# Mutating an antibody against ThiS

The target was the sulfur carrier protein ThiS from Chloroflexota.

Target sequence: MSIIEIERCKQLILNVTINGELRQFSKEILLPELLKNLGVNERFIAIAYNGSVLRREEIGSVTLKDGDILELVRPVGGG

Starting antibody Fv, numbered sequentially along each chain: VH: QVQLQESGPGLVEPSGTLSLTCAVSGGSLRDGDILTWVRQTPGTGLEWIGEIYLDGSTYYNPSLKSRVTISVDKSKNQFSLKLSSVIAADTAAYYCARIVPTEEVKYYWGQGTLVTVSS VL: DIQMTQSPSSLSASVGDRVSITCRASQNVNKSLNWYQQKPGKAPKLLINAATTLQSGVPSRVSGSGSGTDFTLTISSLQSEDFATYYCQQIESTPVTFGQGTKVEIK

A model of the two together, with the target as the first chain:
């Protein structure tokens, strides 16, 4: 494997921290796709992306980048 | 006890606008709640119309998207449905529903209201 | 759109019978599948969310199973209050869609 091929492979590996746990991906991934892979229904959670809470309409436009931090939190329920 | 109650005219003329309000009692609307409209006919069954979140995000059934508006008034603890340019096929029982995403997800439904589109 | 197909459309059963209703999704819905009971003139009542999670106040004779595309609602020993119409609903993606319903009638 050439140095160029090694660098291309590193470029394809994304490190994303999800609820404090590091996850690796071999390609760019949209946030809705990531949530589906995790078995998480986005309708029932709040999402903090790099410290900022996303609006529902923003979720579909997020492509995860290397070093991104996600917090997936169920909203506090009331009676 | 949380309760939902639909209100609005039960009869609408063709090409008019169907307008319903869902009043929520027994608890305030909360961030993360999903505020939903569903309709039902004996022939077509249950059909999801759309939903709104307190952050203002809306999602509509594509079959109705050009004619439907859902809105929320947090201060009145209410959300509403407007369906424009109605036709006979819009005759149905209309339900509002509130989904509270707690550990045990809770669903609250209104009793439903019949809306008839008659020429 | 994700189409939900229930089977059977209706069934006749006696008190004490075990009944099963199936629901098939046209696409993977993971576990984002609800079951409702509806009696005439009433709103649907949620029995099960997330394919298997029994709601508070729902008797333990009611259970749900499955994931992905194939789901089953089972009532292990039918009681008189269980005669109703049952609907599945997927909430994985919009538009949210329901099955056509299964009417459970007294034999």
């Amino acid at each position: 494997m050439s140095i160029i091929e090694i660098e291309r492979c590193k470029q394809l590996i994304l490190n994303v921290t999800i609820n404090g746990e590091l996850r690796q991906f071999s390609k760019e991934i949209l946030l809705p796709e990531l949530l589906k892979n995790l078995g998480v229904n986005e309708r029932f959670i709040a999402i903090a992306y790099n410290g900022s809470v996303l609006r529902r309409e923003e979720i579909g436009s997020v492509t995860l980048k290397d070093g991104d931090i996600l917090e997936l939190v169920r909203p506090v329920g009331g009676g | 006890q949380v309760q939902l109650q639909e209100s609005g005219p039960g009869l609408v003329e063709p090409s008019g606008t169907l307008s319903l309000t869902c009043a929520v009692s027994g608890g305030s609307l909360r961030d993360g709640d999903i505020l939903t409209w569903v309709r039902q006919t004996p022939g077509t069954g249950l059909e999801w119309i759309g939903e709104i979140y307190l952050d203002g995000s809306t999602y509509y059934n594509p079959s109705l998207k050009s004619r439907v508006t859902i809105s929320v008034d947090k201060s009145k603890n209410q959300f509403s449905l407007k369906l424009s340019s109605v036709i006979a096929a819009d005759t149905a029982a209309y339900y509002c529903a509130r989904i509270v995403p707690t550990e045990e997800v809770k669903y609250y439904w209104g009793q439903g209201t019949l809306v008839t589109v008659s020429s | 759109d994700i189409q939900m197909t229930q089977s059977p459309s209706s069934l006749s059963a006696s008190v004490g019978d075990r009944v099963s209703i199936t629901c098939r999704a046209s696409q993977n819905v993971n576990k984002s599948l609800n079951w409702y009971q509806q009696k005439p003139g009433k709103a649907p009542k949620l029995l099960i969310n997330a394919a298997t999670t029994l709601q508070s106040g729902v008797p333990s004779r009611v259970s749900g199973s499955g994931s992905g595309t194939d789901f089953t609602l089972t009532i292990s020993s039918l009681q008189s209050e269980d005669f109703a119409t049952y609907y599945c609903q997927q909430i994985e993606s919009t538009p949210v869609t329901f099955g056509q319903g299964t009417k459970v009638e007294i034999k």

Every binding outcome here is a prediction drawn from computed structures of the complex, and nothing was measured.

## Round 1: light V96->L

We began in CDR-L3 with light V96->L, where the valine just grazed target R43. The mutation was predicted to strengthen binding and became the baseline. Leucine also made only slight contact with R43. Its extra carbon may have filled the space beside the arginine better, though the contacts showed no clear difference.

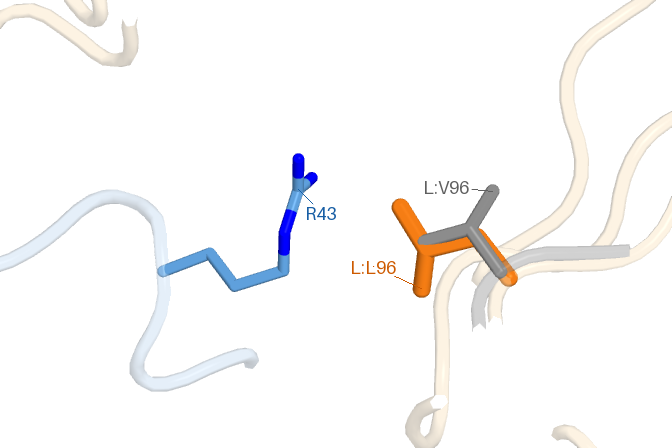
Light V96->L beside target R43, with the old side chain gray, the new one orange and target residues blue. Throughout, dashed lines are the polar contacts of just the one model drawn; the discussion ignores those that don't recur across predictions.

## Round 2: heavy V100->I

Heavy V100->I enlarged a CDR-H3 residue that brushed target G78. Predicted binding was essentially unchanged, so the baseline stood. Isoleucine held no consistent contact with the target, suggesting that the added carbon had nothing to rest against.

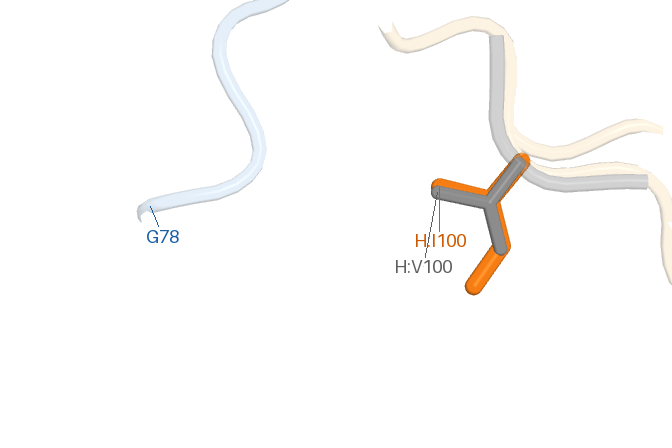
Heavy V100->I with target G78.

## Round 3: heavy S57->N

In CDR-H2, heavy S57 lay against target R56 and hydrogen-bonded to the backbone of E57. With S57->N, the antibody was predicted to bind more weakly, and we kept serine. The complex could not be modeled with confidence. Asparagine is polar too, but was probably too long to make the same close approach to the backbone.

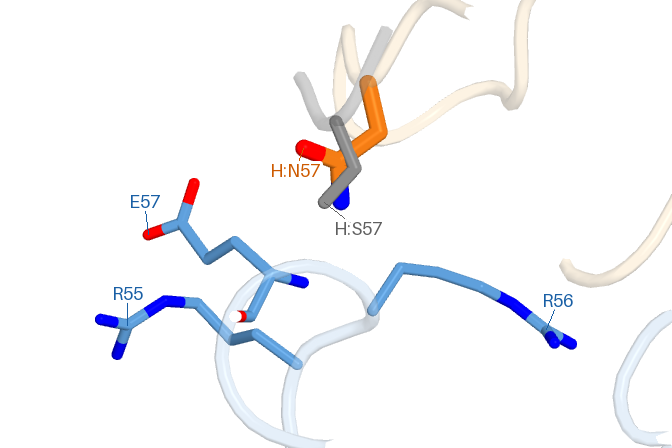
Heavy S57->N with target R55, R56 and E57.

## Round 4: heavy R30->G

Heavy R30->G removed a long, charged side chain from CDR-H1, where it skimmed V76 and G78 in the target's C-terminal tail. This was predicted to strengthen binding, giving a new baseline.

Glycine itself only brushed V76, G77 and G78, but other residues gained hydrogen bonds to the tail's backbone: heavy G32 to V76, D33 to G78 and R98 to G79. Heavy P101 lost its packing against target F44. The extra room or flexibility likely let the tail settle along the loop.

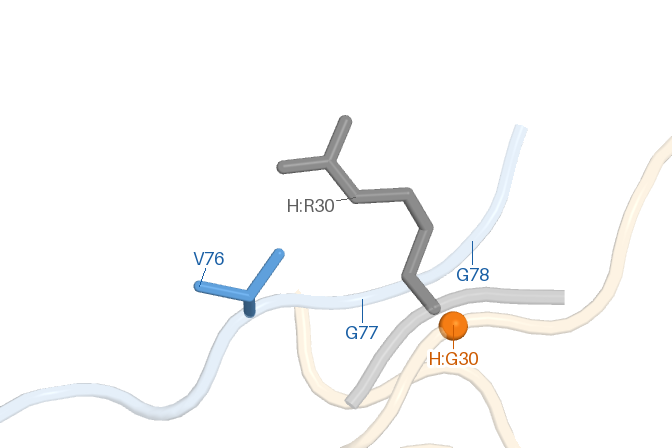
Heavy R30->G with target V76, G77 and G78.

## Round 5: heavy V105->I and light E92->Q

Heavy V105->I enlarged a CDR-H3 residue resting on target F44, while light E92->Q neutralized a CDR-L3 residue lying against target K36. The pair was predicted to bind more tightly, and both mutations entered the baseline. Each residue kept its partner. Isoleucine may have covered the aromatic ring better, but we could not assign the gain to either mutation.

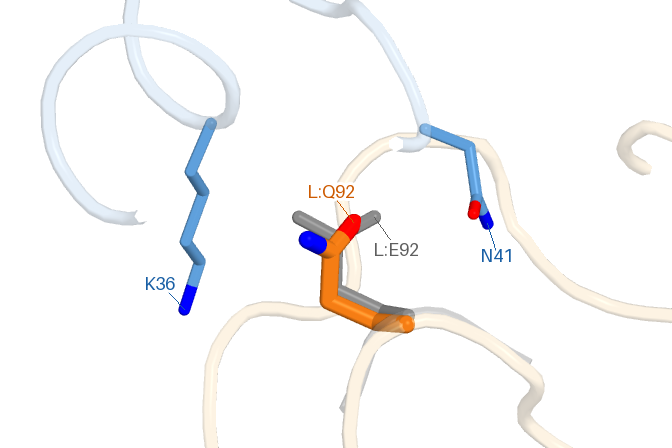
Light E92->Q with target K36 and N41.

## Round 6: heavy Y53->A and heavy R98->N

Heavy Y53, in CDR-H2, leaned on target R56, and heavy R98, in CDR-H3, hydrogen-bonded to the backbone of target G79. Together, Y53->A and R98->N were predicted to weaken binding greatly and were discarded. No reliable arrangement of the complex emerged. Alanine offers arginine no broad ring, and asparagine probably fell short of the tail; either could have mattered.

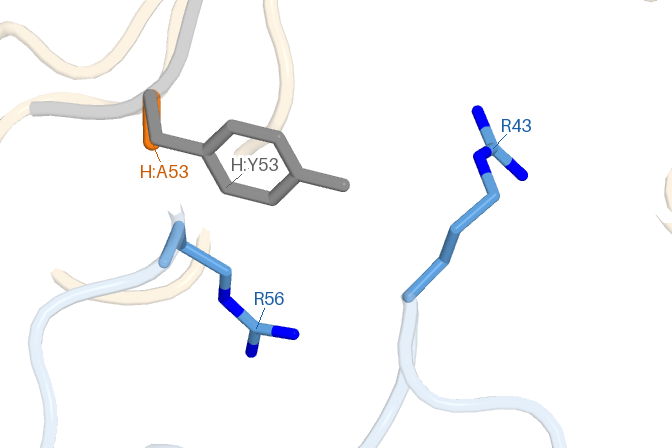
Heavy Y53->A, with the variant laid onto the earlier design's pose, beside target R43 and R56.

## Round 7: heavy G27->S and heavy S57->M

Heavy G27->S added a side chain where CDR-H1 grazed target G79. Heavy S57->M replaced the serine that nestled against target R56 and E57 and bonded to the latter's backbone. This variant was predicted to bind far more weakly, so the baseline stayed. Its placement was uncertain. Methionine's bulk and missing hydroxyl were plausible causes, though G27->S may have contributed.

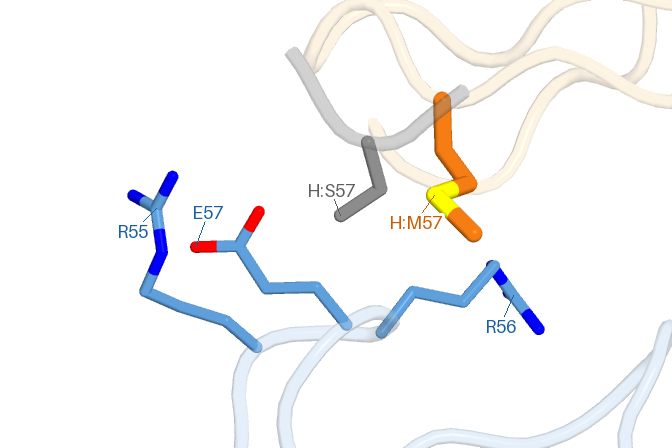
Heavy S57->M with target R55, R56 and E57.

## Round 8: light S32->D

Light S32, in CDR-L1, hydrogen-bonded to target N41. The mutation S32->D left predicted binding about level and was not carried forward. Aspartate kept a hydrogen bond and added packing against N41. Apparently either small polar residue could serve this neutral amide.

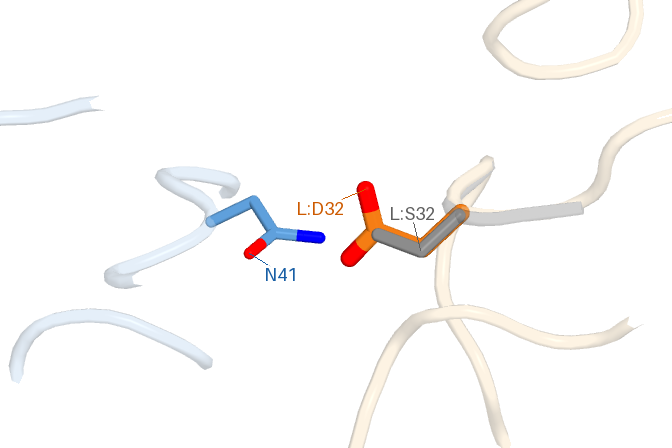
Light S32->D with target N41.

## Round 9: heavy D33->N and heavy G56->N

Heavy D33, in CDR-H1, hydrogen-bonded to the backbone of target G78, while heavy G56, in CDR-H2, lightly touched target R55 and E57. Combining D33->N with G56->N was predicted to weaken binding, and we kept neither.

Heavy N56 remained a marginal contact, and N33 merely brushed G77 and G78. Heavy D31 and G32 lost their bonds to target V76, and R98 its bond to G79, although P101 regained F44. A loosened tail was the likely cost, whichever mutation caused it.

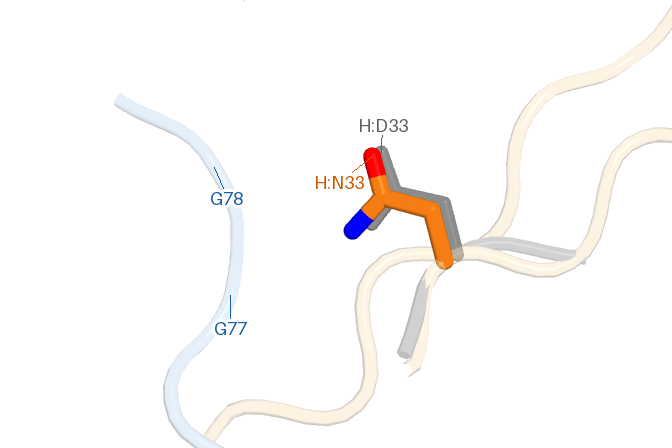
Heavy D33->N with target G77 and G78.

## Round 10: heavy I34->T

Heavy I34->T put a smaller, polar residue where CDR-H1 pressed against target R43 and F44. It was predicted to weaken binding sharply, so isoleucine stayed. The model gave no dependable binding orientation. Because this mutation came alone, it suggested a real need for hydrophobic bulk against the phenyl ring and the arginine's carbon chain.

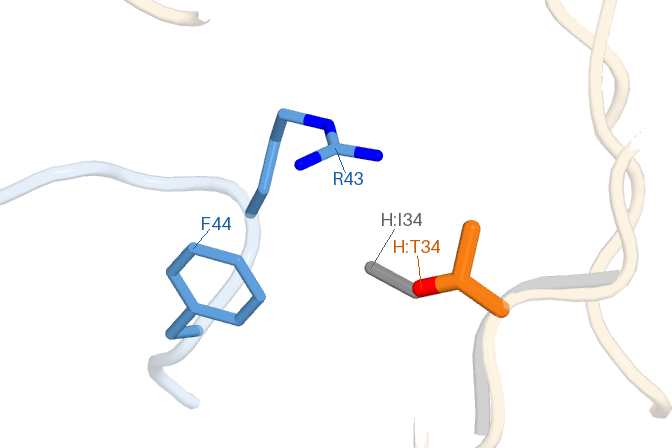
Heavy I34->T, with the variant laid onto the earlier design's pose, beside target R43 and F44.

## Round 11: heavy L29->Q and light I91->S

Heavy L29, in CDR-H1, grazed target G78. Light I91, in CDR-L3, rested on target F44 and bonded to N41 through its own backbone. With L29->Q and I91->S, the antibody was predicted to bind much more weakly, and the baseline held.

Glutamine made no lasting target contact. Serine bonded through its backbone to N41 and R43 but left F44, which heavy P101 now contacted. Heavy S28 lost its backbone bond to G79, and D31 and G32 theirs to V76. Perhaps leucine had braced CDR-H1, although the two mutations were not separated.

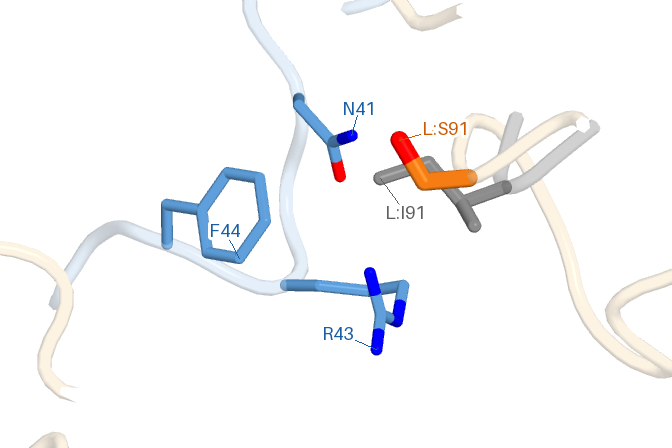
Light I91->S with target N41, R43 and F44.

## Round 12: heavy L29->I and light I91->M

Heavy L29->I and light I91->M placed hydrophobic residues at those same positions, beside target G78 and target N41 and F44 respectively. The pair was predicted to weaken binding and was set aside.

Isoleucine still grazed G78. Methionine made backbone bonds to N41 and R43 but gave up F44. Heavy D55 gained packing against target R55, and heavy E103 a salt bridge with target R74, while heavy D31 lost its bond to V76. Again, a disturbed grip on the tail may have outweighed the gains.

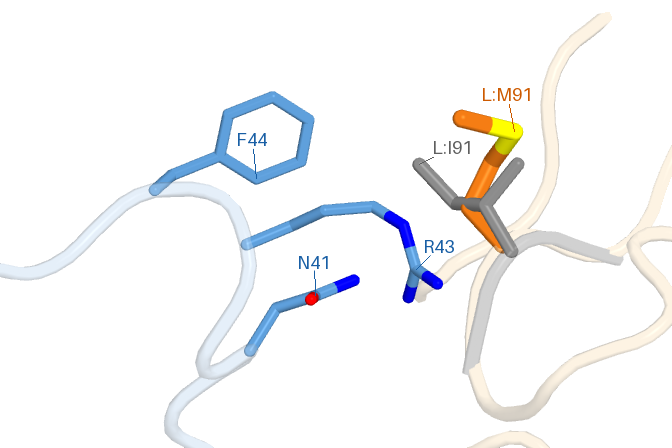
Light I91->M with target N41, R43 and F44.

## Round 13: heavy G30->A and heavy S57->T

Heavy G30->A added a methyl group beside target V76, G77 and G78, and heavy S57->T added one to the serine contacting target R56 and E57. A large weakening of binding was predicted, and both were dropped. The complex had no trustworthy fit. Threonine retains a hydroxyl, so crowding at either site, or lost flexibility at heavy position 30, seemed plausible.

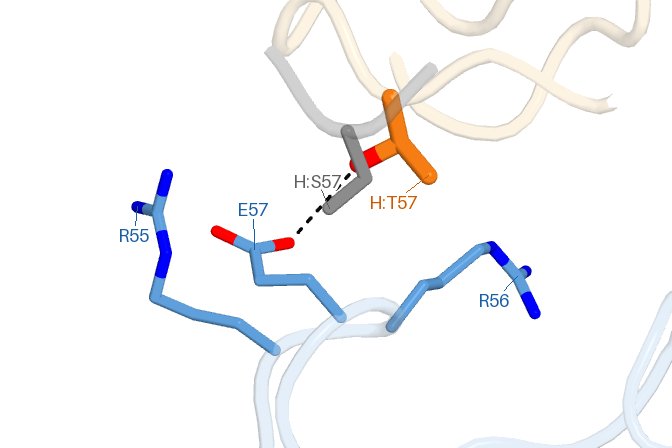
Heavy S57->T with target R55, R56 and E57.

## Round 14: heavy S57->Y and heavy Y59->E

Heavy S57->Y replaced that same serine, while heavy Y59->E replaced a CDR-H2 tyrosine that lay against target R56 and hydrogen-bonded to its backbone. The variant was predicted to bind far more weakly, leaving the baseline intact. It could not be positioned reliably. Glutamate might seem a natural partner for arginine, but it removed a ring just as the other mutation introduced one into a probably cramped site.

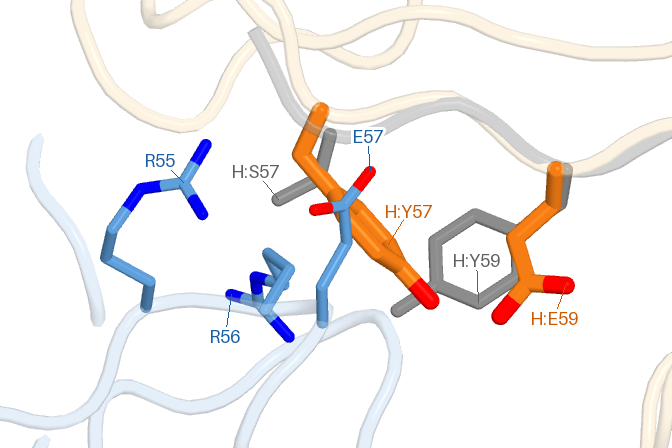
Heavy S57->Y and Y59->E, with the variant laid onto the earlier design's pose, beside target R55, R56 and E57.

## Round 15: light Q92->G

Light Q92->G removed the CDR-L3 side chain lying along target K36. This was predicted to weaken binding, so we retained glutamine. Glycine lost K36 and only brushed N41. Glutamate and glutamine had both reached the lysine, suggesting that side-chain length mattered here.

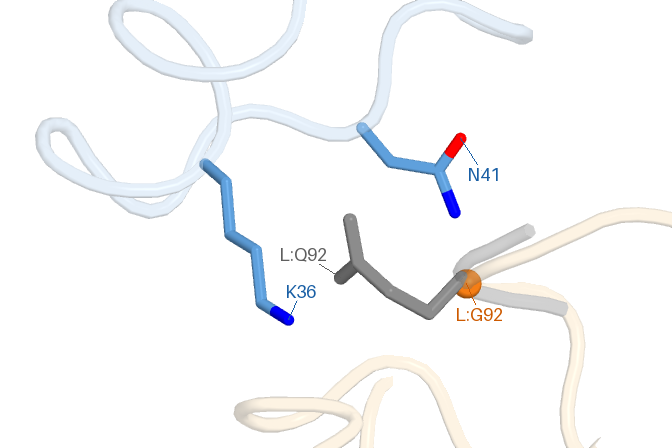
Light Q92->G with target K36 and N41.

## Round 16: heavy G32->P and heavy D55->Y

Heavy G32, in CDR-H1, shared a backbone hydrogen bond with target V76. Heavy D55, in CDR-H2, bonded through its backbone to target R55, and both lay against R56 and bonded to that residue's backbone. G32->P with D55->Y was predicted to weaken binding severely, and neither was kept.

The resulting model was too uncertain to read. Proline restricts the backbone and lacks an amide hydrogen, while tyrosine replaces a compact acid beside two arginines. Either could have disrupted the fit.

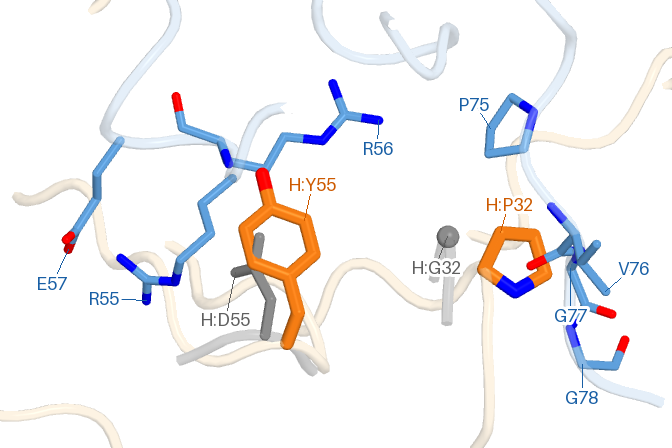
Heavy D55->Y and G32->P, with the variant laid onto the earlier design's pose, beside target R55 to E57 and P75 to G78.

## Round 17: heavy Y59->F

Heavy Y59->F removed the hydroxyl from the tyrosine that lay against target R56 and bonded to its backbone. Predicted binding hardly moved, and the baseline kept tyrosine. Phenylalanine preserved the packing without the hydrogen bond, and heavy R98 lost its bond to target G79. The ring therefore seemed to matter more than the hydroxyl.

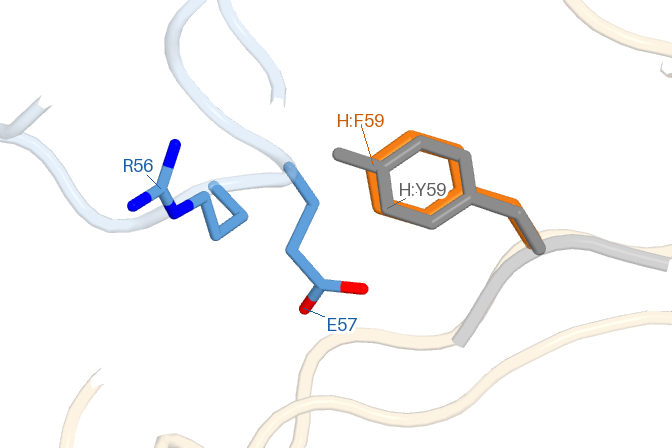
Heavy Y59->F with target R56 and E57.

## Round 18: heavy T102->G and light I91->D

Heavy T102->G trimmed a CDR-H3 residue that skimmed target R74. Light I91->D put an acid in place of the isoleucine that rested on target F44 and bonded through its backbone to N41. The antibody was predicted to bind more tightly, and both mutations joined the baseline.

Glycine formed a backbone hydrogen bond to R74. Aspartate kept the backbone bond to N41, added a side-chain bond to it, and lay against R43 in a salt bridge. Like serine and methionine, it left F44, but heavy I99 now packed there. Charge pairing and a more flexible CDR-H3 may both have helped, though neither was tested alone.

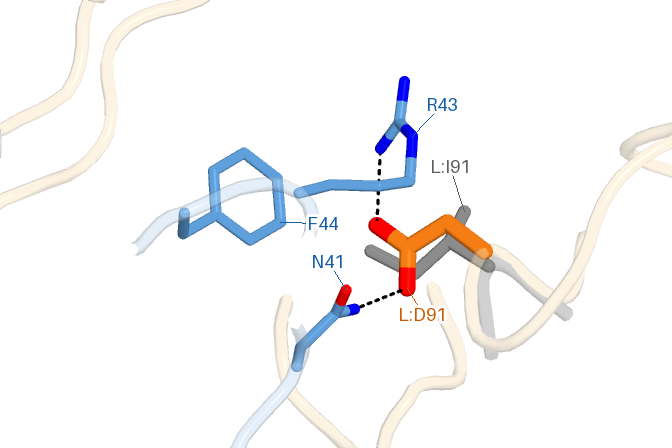
Light I91->D with target N41, R43 and F44.

## What this target wants from a binder

The best design carried heavy R30->G, T102->G and V105->I with light I91->D, E92->Q and V96->L. It had a confidently modeled interface and was predicted to bind far more tightly than the starting antibody.

Final design: VH: QVQLQESGPGLVEPSGTLSLTCAVSGGSLGDGDILTWVRQTPGTGLEWIGEIYLDGSTYYNPSLKSRVTISVDKSKNQFSLKLSSVIAADTAAYYCARIVPGEEIKYYWGQGTLVTVSS VL: DIQMTQSPSSLSASVGDRVSITCRASQNVNKSLNWYQQKPGKAPKLLINAATTLQSGVPSRVSGSGSGTDFTLTISSLQSEDFATYYCQQDQSTPLTFGQGTKVEIK

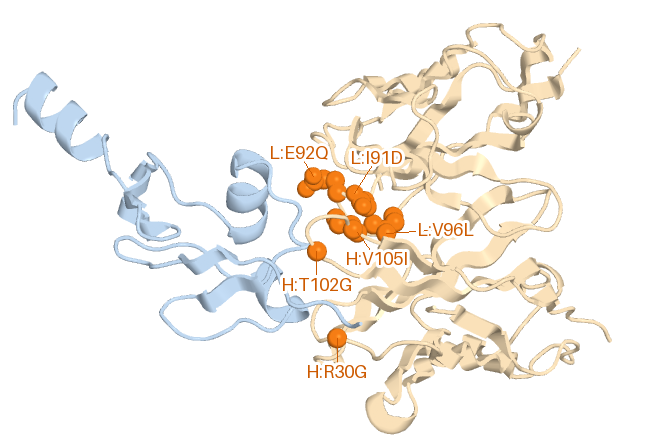
The whole final complex, with the target pale blue, the binder pale orange and side chains differing from the start as orange spheres.

Around target R43 and F44, the predictions favored hydrophobic cover combined with acids. Heavy I34, I99 and I105 covered F44, heavy I34 and light L96 flanked R43, and heavy E51 and light D91 paired with its charge. Nearby, target N41 suited a small polar residue at light 32, and K36 a long side chain at light 92.

At target R55 to E57, they favored rings at heavy 53 and 59, with compact hydrogen-bonding residues at heavy D55 and S57. The evidence for Y53 and D55 came only from paired mutations.

Along the tail, target R74 to G79, they favored room for backbone hydrogen bonds. Glycine at heavy 30, and possibly 102, appeared to provide it, with heavy S28, D31, G32, D33 and R98 holding the tail.

The predictions argued against enlarging heavy S57, putting a small polar residue at heavy 34, stripping the side chain from light 92, or disturbing the way CDR-H1 meets the tail.